Target, a MarR family regulator from Chromatiaceae (possibly a single domain): MKAIIEIAHAGRVFDAALADLAAGGNADYVLSFESAHTLFSDITPVRLDLLNALARLGPCRVEALAQAIRRSESSVQSDSRRLVELGLIERGDDGRLQVPFETLEIHMTLASAA

Starting nanobody: QVQLQESGGGLVQAGGSLRLSCAASGHTSDIAIMGWFRQAPGKEREFVGAIIWSDGSTSYADSVKDRFTISRDNAKNTVYLEMNNLKPEDTAVYYCAARLSRRVGGVIVWGGIYWGQGTQVTVSS

Computed backbone of the complex, before any changes:
């Protein structure tokens, strides 16, 4: 399973989701941002590094993740909480964080001459 | 979680009409798109049409365009498929599908697809 991050104009974000449904297969997990500015303000390099580190470590608690990547627990908790809200990290009943997908893709369709 | 229940299937003569319903229950506030698929014996499941929940806009497969109409009742969390001028090749199990989304700040998060159990439609010649 993969997660897709995209930049999509509001009027076109539903068109893309409709096309995925029409394809009849398993739909990927998709996050649609209004702009590159909002995307990279939220999905920062530090948060992407955290995500990749967690994927490499496997399921673990915030304290263990913070120790492994040599960051403060408070900063890791803040970043991981946002990533959980976005569904890029899952928190289990035992409090362990994990990444539920194998790949993350960032897609941006450039404007076309019509 | 969303559960989908189709109803309204049955036997109809060619040229006839039939209306399918699909009622959604559970976390229905997150429904963003609902649609219809069908699967004839020995064939792959194919897209029939869908409706965007927020604005009611619809899209249809070419094979059913002009004969089928999708509508919704937001209060009942129900989508309908009105099938007119039915042909024997429309014979299939018809499945309702829903795709959920949620807003997290300025981000739209799209989850997986939920499927109903299907309802049989048989068009006799």
């Amino acid at each position: 399973m993969k997660a897709i991050i995209e930049i999509a104009h509001a009027g076109r974000v539903f068109d893309a989701a409709l096309a995925d449904l029409a394809a009849g297969g398993n739909a990927d997990y998709v996050l649609s941002f209004e702009s590159a500015h909002t995307l990279f303000s939220d999905i920062t390099p530090v948060r992407l590094d955290l995500l990749n580190a967690l994927a490499r470590l496997g399921p673990c608690r915030v304290e263990a993740l913070a120790q492994a990547i040599r960051r403060s627990e408070s900063s890791v908790q803040s970043d991981s909480r946002r990533l959980v809200e976005l569904g890029l990290i899952e928190r289990g009943d035992d409090g362990r964080l994990q990444v539920p997908f194998e790949t993350l893709e960032i897609h941006m369709t450039l404007a076309s001459a019509a | 979680q969303v559960q989908l229940q189709e109803s309204g299937g049955g036997l109809v003569q060619a040229g006839g009409s039939l209306r399918l319903s699909c009622a959604a229950s559970g976390h229905t506030s997150d429904i963003a798109i609902m649609g219809w698929f069908r699967q004839a014996p020995g064939k792959e499941r194919e897209f029939v049409g869908a409706i965007i929940w927020s604005d009611g806009s619809t899209s249809y497969a070419d094979s059913v365009k002009d004969r089928f109409t999708i509508s919704r009742d937001n209060a009942k969390n129900t989508v309908y498929l009105e099938m007119n001028n039915l042909k024997p090749e429309d014979t299939a199990v018809y499945y309702c599908a829903a795709r959920l989304s949620r807003r997290v700040g300025g981000v739209i998060v799209w989850g997986g697809i939920y499927w109903g159990q299907g309802t049989q439609v048989t068009v006799s010649s």

The site combines a target helix bearing Val13, Phe14, Ala17, Leu18, Asp20 and Leu21, a loop from Gly25 to Asp28, and a strand from Tyr29 to Phe33, with Glu85 and Leu86 nearby. The binder's CDR3 pairs with the strand, while CDR1, CDR2 and framework residues cover the helix. Both chains are numbered sequentially, without an antibody scheme.

Every structure and binding effect described here is computed, not measured. Each variant is made from, and compared with, the best design so far, called the template.

## Variant 1

Together, p.Ile108Trp and p.Trp110Phe are predicted to be beneficial. Binder Trp108 keeps the backbone hydrogen bond to target Ser32 and extends its packing from Val13 to Phe14. Binder Phe110 stays against the helix and keeps its backbone bond to target Val30, but gives up packing on Val30 and a hydrogen bond to Ser32. This arrangement of rings may cover the nonpolar helix better. The variant becomes the template.

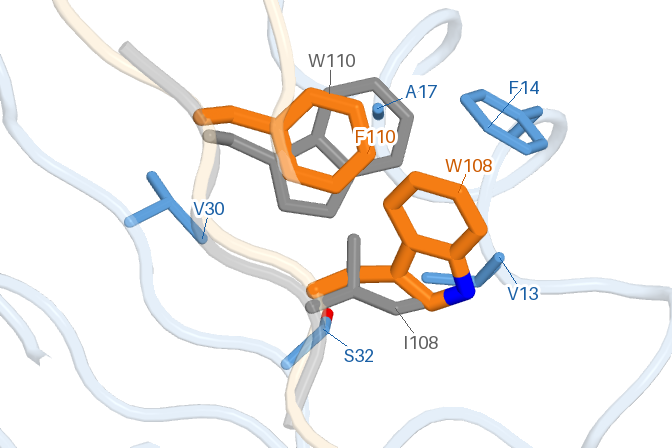
p.Ile108Trp and p.Trp110Phe near target Val13, Phe14 and Ser32, with old side chains gray, new ones orange and target residues blue. Throughout, dashed lines are the polar contacts of just the one model drawn; the text goes by what most predictions agree on, which may be fewer bonds.

## Variant 2

The pair p.Val104Asn and p.Phe110Leu is predicted to be strongly deleterious. Binder Asn104 hydrogen-bonds to target Arg82 and Glu85 but abandons valine's packing on Glu85 and Leu86. Leu110 retains phenylalanine's partners, while binder Arg102 loses its bond to target Tyr29. The new polar contacts may not repay these losses.

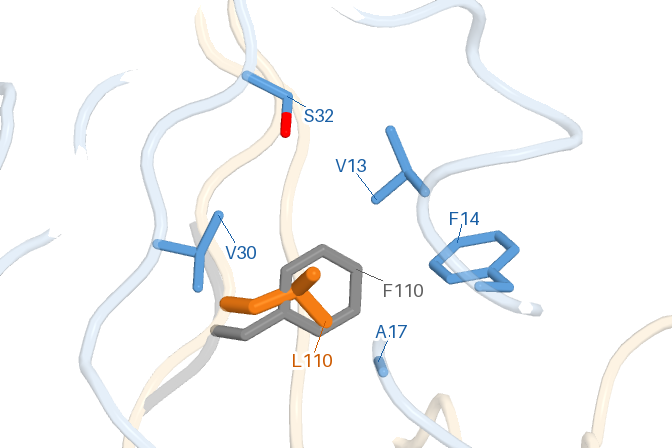
p.Phe110Leu with target Val13, Phe14, Ala17 and Val30.

## Variant 3

For p.Ile33Trp with p.Ala50Thr, the prediction is strongly deleterious. In CDR1, Trp33 trades target Ala17 for Leu21, which Thr50 in CDR2 also contacts. Binder Trp108 loses target Phe14. Extra bulk over the helix may displace neighboring side chains.

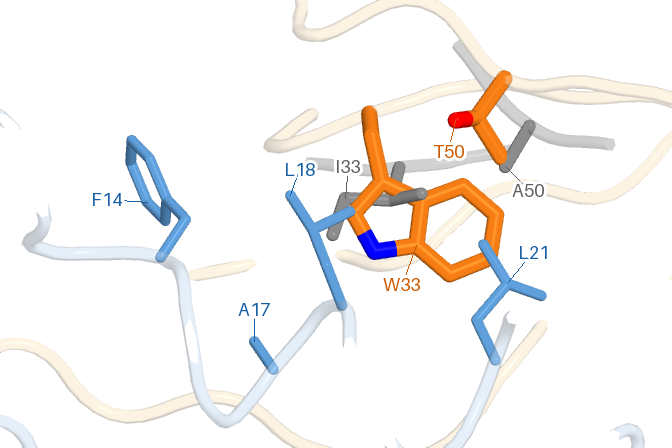
p.Ile33Trp and p.Ala50Thr beside target Ala17, Leu18 and Leu21.

## Variant 4

Combining p.Phe110Trp with p.Gly111Arg is predicted to be deleterious. Binder Trp110 recovers its bond to target Ser32, and Arg111 packs on target Tyr29, which glycine only grazed. However, binder Arg99 and Arg102 lose their hydrogen bonds to target Asp28 and Tyr29, respectively, which may outweigh the gains.

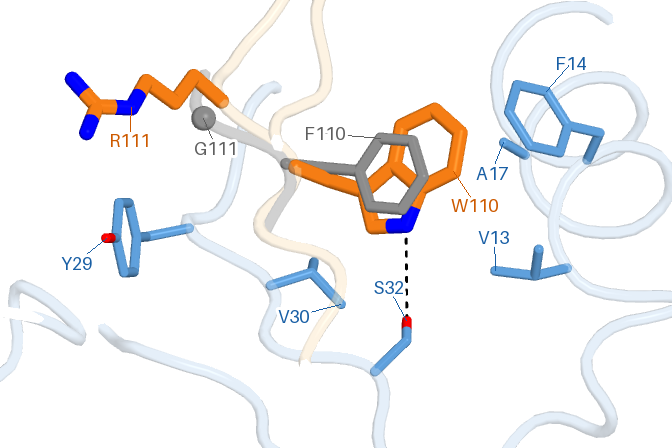
p.Phe110Trp and p.Gly111Arg with target Phe14, Tyr29 and Ser32.

## Variant 5

A strongly deleterious effect is predicted for p.Ser59Leu plus p.Phe110Tyr. Leu59 in CDR2 meets target Leu18, as serine did. Binder Tyr110 exchanges target Val13 for Val30. Its hydroxyl may suit this nonpolar patch poorly, but such modest contact changes hardly explain so large a loss.

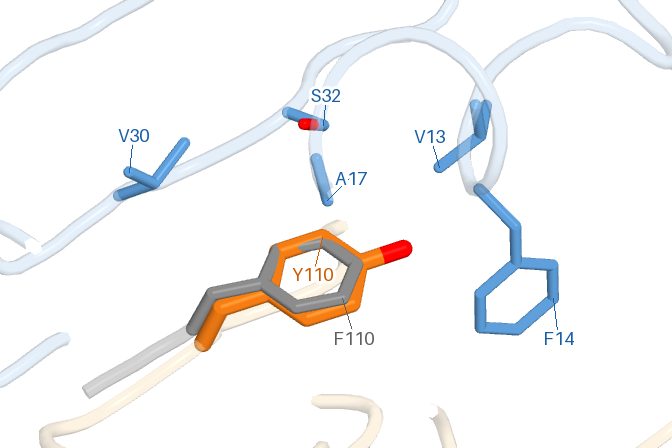
p.Phe110Tyr among target Val13, Phe14, Ala17 and Val30.

## Variant 6

The mutations p.Ala50Val and p.Phe110Arg are jointly predicted to be highly deleterious. Binder Val50 now packs on target Leu18 and Leu21, and Arg110 forms salt bridges with target Glu6 and Asp20. Yet target Phe14 loses contact with binder positions 32, 52 and 110. Charge pairing seems a poor substitute for covering that ring.

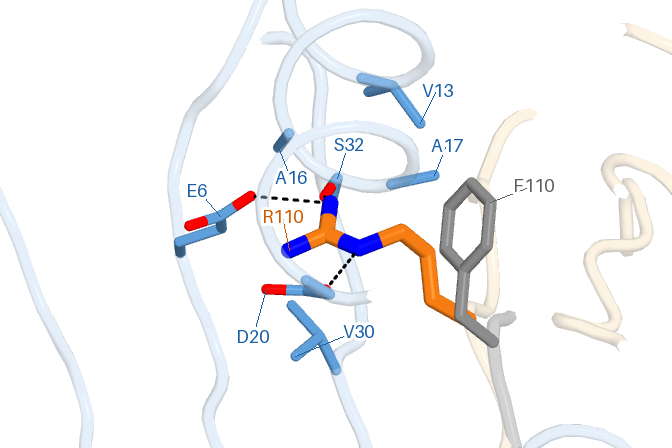
p.Phe110Arg with target Glu6, Val13, Ala17 and Asp20.

## Variant 7

Introducing p.Ser59Val and p.Trp108His is predicted to be strongly deleterious. Binder Val59 keeps serine's contact with target Leu18. His108 preserves the backbone pairing but, like the original isoleucine, reaches target Val13 without Phe14. Spanning both may require tryptophan's larger ring.

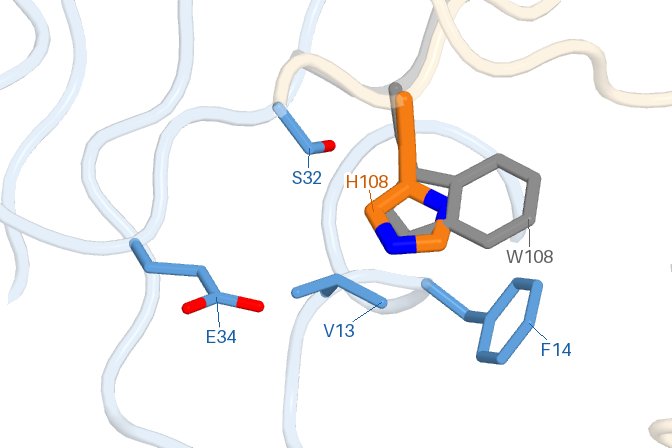
p.Trp108His near target Val13, Phe14 and Ser32.

## Variant 8

With p.Arg99His and p.Ile113Lys, the predicted effect is strongly deleterious. Binder His99 rests on target Ala17 and lacks arginine's bond to the Asp28 backbone. Lys113 gains a salt bridge with target Asp20 but surrenders packing on Leu21 and Asn26. Both changes plausibly loosen the hold on the target loop.

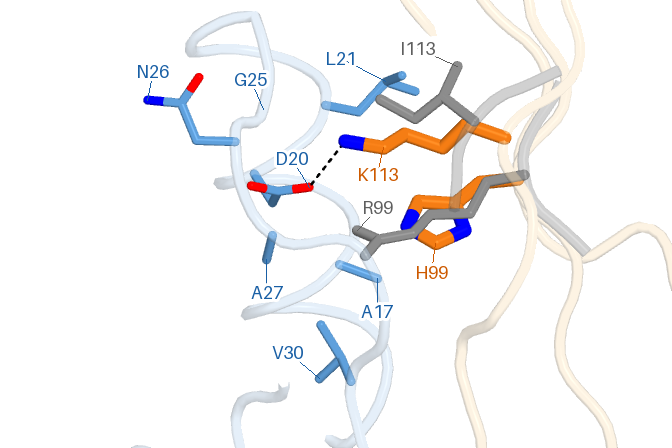
p.Arg99His and p.Ile113Lys with target Ala17, Asp20, Leu21 and Asn26.

## Variant 9

The combination of p.Val109Ile and p.Ile113Thr is predicted to be beneficial. Binder Ile109, slightly longer than valine, keeps target Tyr29 and reaches Leu86. Thr113 retains target Leu21, shifts its packing from Asn26 to Gly25, and hydrogen-bonds to the Gly25 backbone. Threonine's methyl and hydroxyl seem suited to a spot where a nonpolar side chain adjoins exposed backbone. Both mutations enter the template.

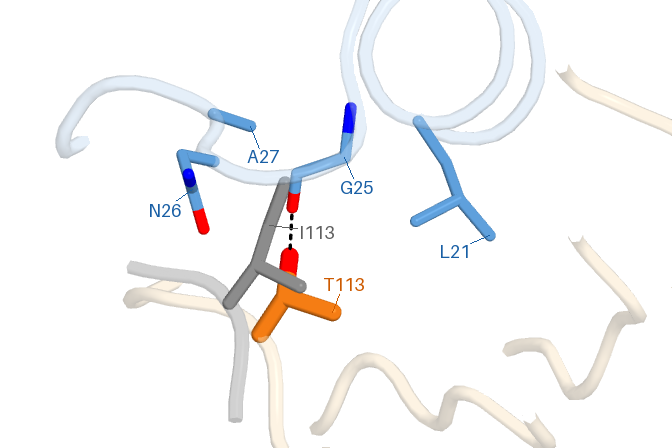
p.Ile113Thr beside target Leu21, Gly25 and Asn26.

## Variant 10

Pairing p.Arg103Asn with p.Val107Phe is predicted to be severely deleterious. In the template, binder Arg103 forms a salt bridge with target Glu34, and Val107 sits against target Leu31, Phe33 and Leu86. The variant yields no reliable model of the complex, so lost charge and crowding are only possible explanations.

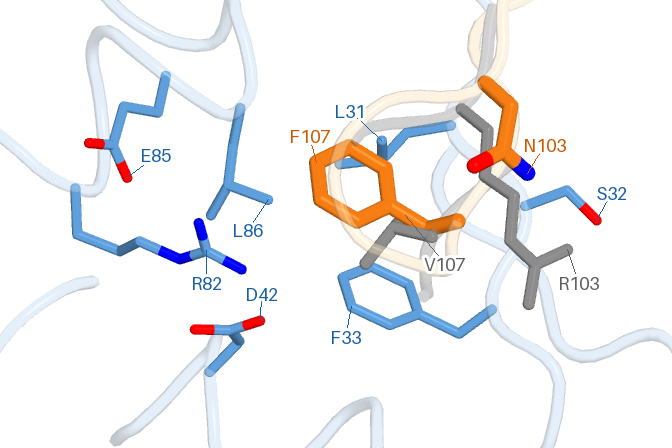
p.Arg103Asn and p.Val107Phe with target Leu31, Phe33 and Leu86.

## Variant 11

The prediction for p.Arg99Ile with p.Phe110Gly is severely deleterious. The mutations remove the binder arginine that bonds to target Ala17, Asp20 and Asp28, and the ring that covers Val13, Phe14 and Ala17. The binder cannot be placed with confidence, perhaps because polar and nonpolar anchors disappear together.

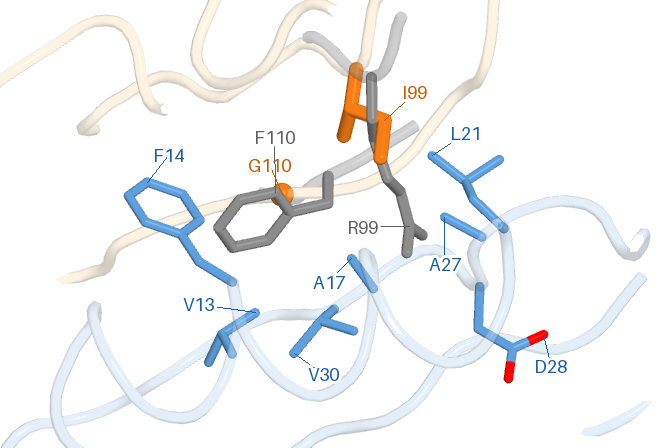
p.Arg99Ile and p.Phe110Gly with target Val13, Phe14, Ala17 and Asp28.

## Variant 12

Together, p.Phe110Leu and p.Thr113Asn are predicted to be deleterious. Binder Leu110 now packs only on target Phe14, and Asn113 leaves target Leu21 and Gly25 for Ala27. Since leucine kept its helix contacts in variant 2, this retreat probably depends on the surrounding residues as well as its size.

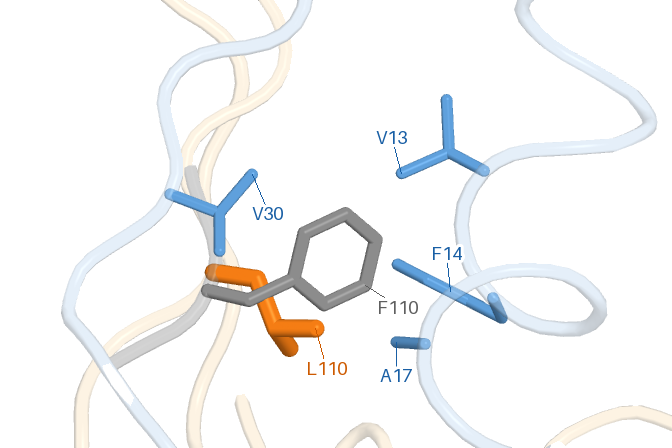
p.Phe110Leu near target Val13, Phe14 and Ala17.

## Variant 13

The double mutation p.Arg103Val and p.Thr113Arg is predicted to be strongly deleterious. Binder Val103 makes no lasting contact, so the salt bridge to target Glu34 is gone. Arg113 keeps threonine's partners and adds target Asp20, Asn26 and Ala27, although binder Trp115 loses target Gly25. More contacts at one position do not guarantee a better design.

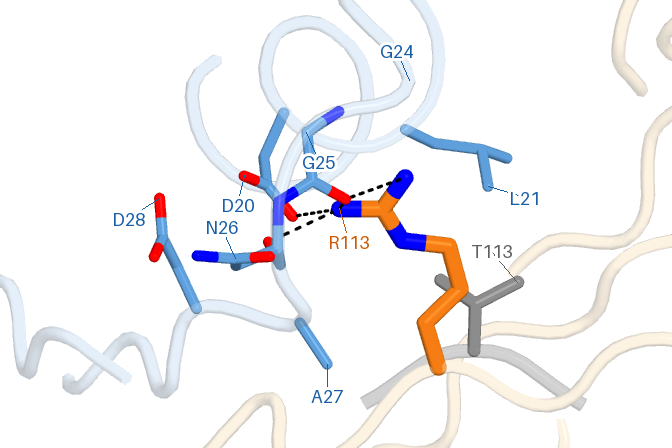
p.Thr113Arg with target Asp20, Leu21, Gly25, Asn26 and Ala27.

## Variant 14

A highly deleterious outcome is predicted for p.Arg99Lys plus p.Ser101Pro. Binder Lys99 preserves the salt bridge to target Asp20 but not the backbone bonds to Ala17 and Asp28, suggesting that charge alone cannot replace arginine's branched hydrogen-bond donor. Pro101 loses serine's faint contact with target Phe14 and may also constrain CDR3.

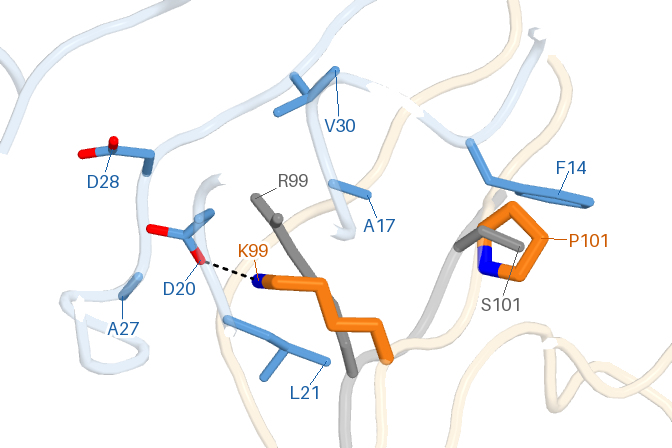
p.Arg99Lys and p.Ser101Pro with target Phe14, Ala17, Asp20 and Asp28.

## Variant 15

For p.Asp30Arg with p.Gly112Thr, the prediction is strongly beneficial. Binder Thr112 packs on target Asp28 and Tyr29, whereas glycine only brushed Ala27, and binder Thr113 gains a bond to the target Ala27 backbone. Position 30 in CDR1 makes no stable contact before or after. The contacts thus point to Thr112, though the charge reversal may contribute. Both mutations are carried forward.

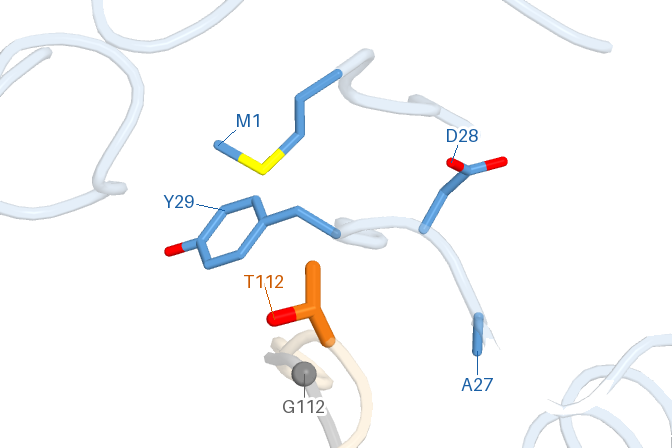
p.Gly112Thr beside target Ala27, Asp28 and Tyr29.

## Variant 16

Combining p.Arg102Leu and p.Thr113Val is predicted to be strongly deleterious. Binder Leu102 loses arginine's hydrogen bonds to target Tyr29 and the Glu85 backbone. Val113 resembles threonine in shape and still meets target Leu21, but lacks a hydroxyl, and the backbone bonds to Gly25 and Ala27 vanish. Hydrogen bonding probably matters at one or both positions.

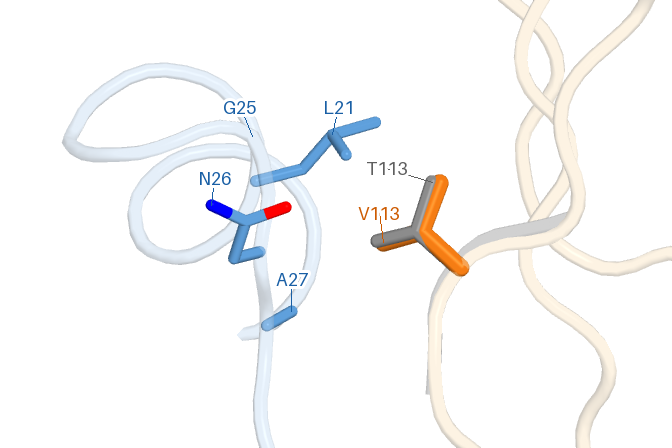
p.Thr113Val with target Leu21, Gly25 and Ala27.

## Variant 17

The pair p.Arg99Met and p.Thr112Arg is predicted to be highly deleterious. Binder Met99 keeps target Leu21 but cannot reproduce arginine's backbone bonds. Arg112 only skims target Asp28, despite their opposite charges, and binder Thr113 loses target Leu21 and Gly25. The fit around the loop appears to loosen.

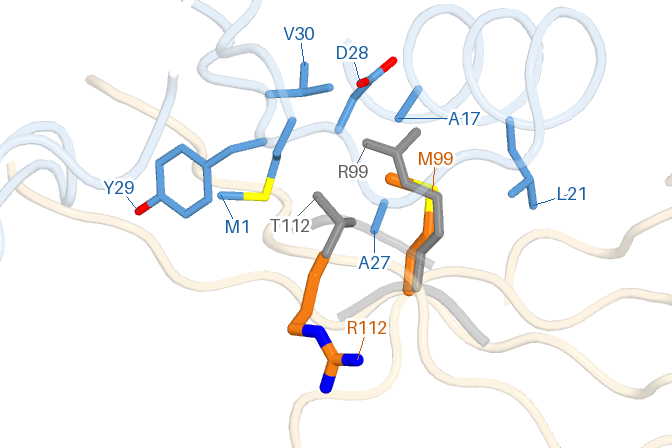
p.Arg99Met and p.Thr112Arg with target Ala17, Leu21, Asp28 and Tyr29.

## Variant 18

Introducing p.Ser101Met and p.Thr112Asn is predicted to be deleterious. Binder Met101 packs on target Phe14, which serine scarcely reached. Asn112, however, loses target Asp28 and Tyr29, and neighboring Thr113 loses its bond to target Ala27. The added helix contact apparently fails to compensate.

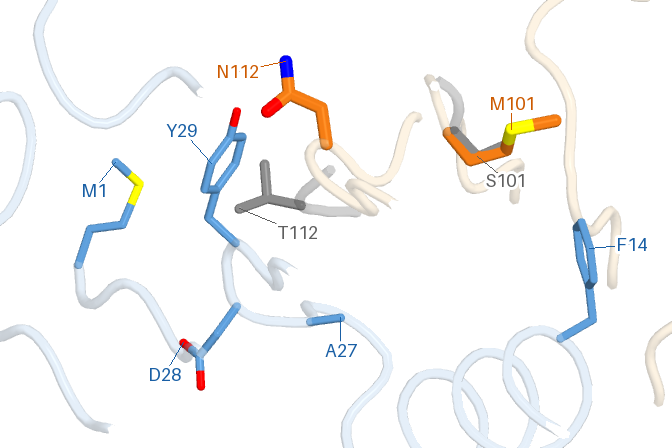
p.Ser101Met and p.Thr112Asn with target Phe14, Asp28 and Tyr29.

## Variant 19

With p.Ala97Asn and p.Thr112Ser, the predicted effect is strongly deleterious. Binder Asn97, like alanine, remains at the fringe of target Leu21. Ser112 keeps a hydroxyl but loses the packing on target Asp28 and Tyr29. Threonine's compact, branched shape may be what holds that contact, although Asn97 could share responsibility for the outcome.

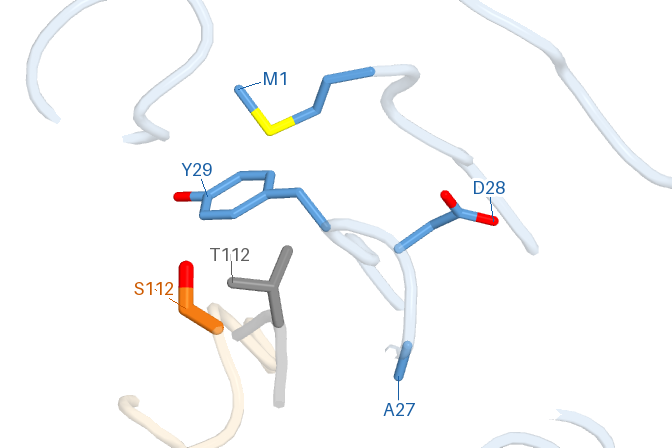
p.Thr112Ser near target Ala27, Asp28 and Tyr29.

## What the predictions favor

The best design is variant 15: QVQLQESGGGLVQAGGSLRLSCAASGHTSRIAIMGWFRQAPGKEREFVGAIIWSDGSTSYADSVKDRFTISRDNAKNTVYLEMNNLKPEDTAVYYCAARLSRRVGGVWIFGTTYWGQGTQVTVSS

It carries p.Asp30Arg, p.Ile108Trp, p.Val109Ile, p.Trp110Phe, p.Gly112Thr and p.Ile113Thr. It is predicted to bind far better than the starting nanobody, with a confidently modelled interface.

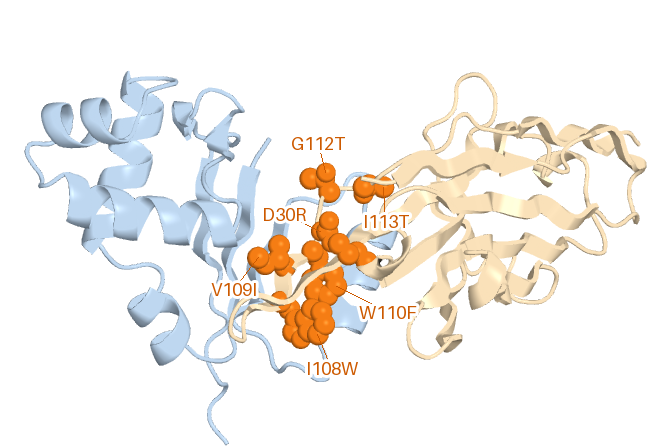
The final complex, with the target pale blue, the binder pale orange and side chains that differ from the start as orange spheres.

Because mutations always came in pairs, preferences at single positions are inferences. The predictions favor a CDR3 whose backbone pairs with target Val30 and Ser32, while aromatic Trp108 and Phe110 cover target Val13 and Phe14. Aliphatic binder residues complete this core: Val107 against target Leu31 and Phe33, Ile109 against Tyr29 and Leu86, and Ile33 and Ile52 against the helix.

Around the core, they favor compact threonines at binder positions 112 and 113, the first for packing on target Asp28 and Tyr29, the second for meeting Leu21 and bonding to the loop backbone. Binder arginines are favored at 99 for the target Ala17 and Asp28 backbone, at 102 for Tyr29 and Glu85, and at 103 for Glu34.

The changes to avoid, on these predictions, are replacing those arginines or threonines, uncovering target Phe14, adding bulk at binder positions 33, 50, 59 or 107, and trading nonpolar packing for a salt bridge to target Asp20.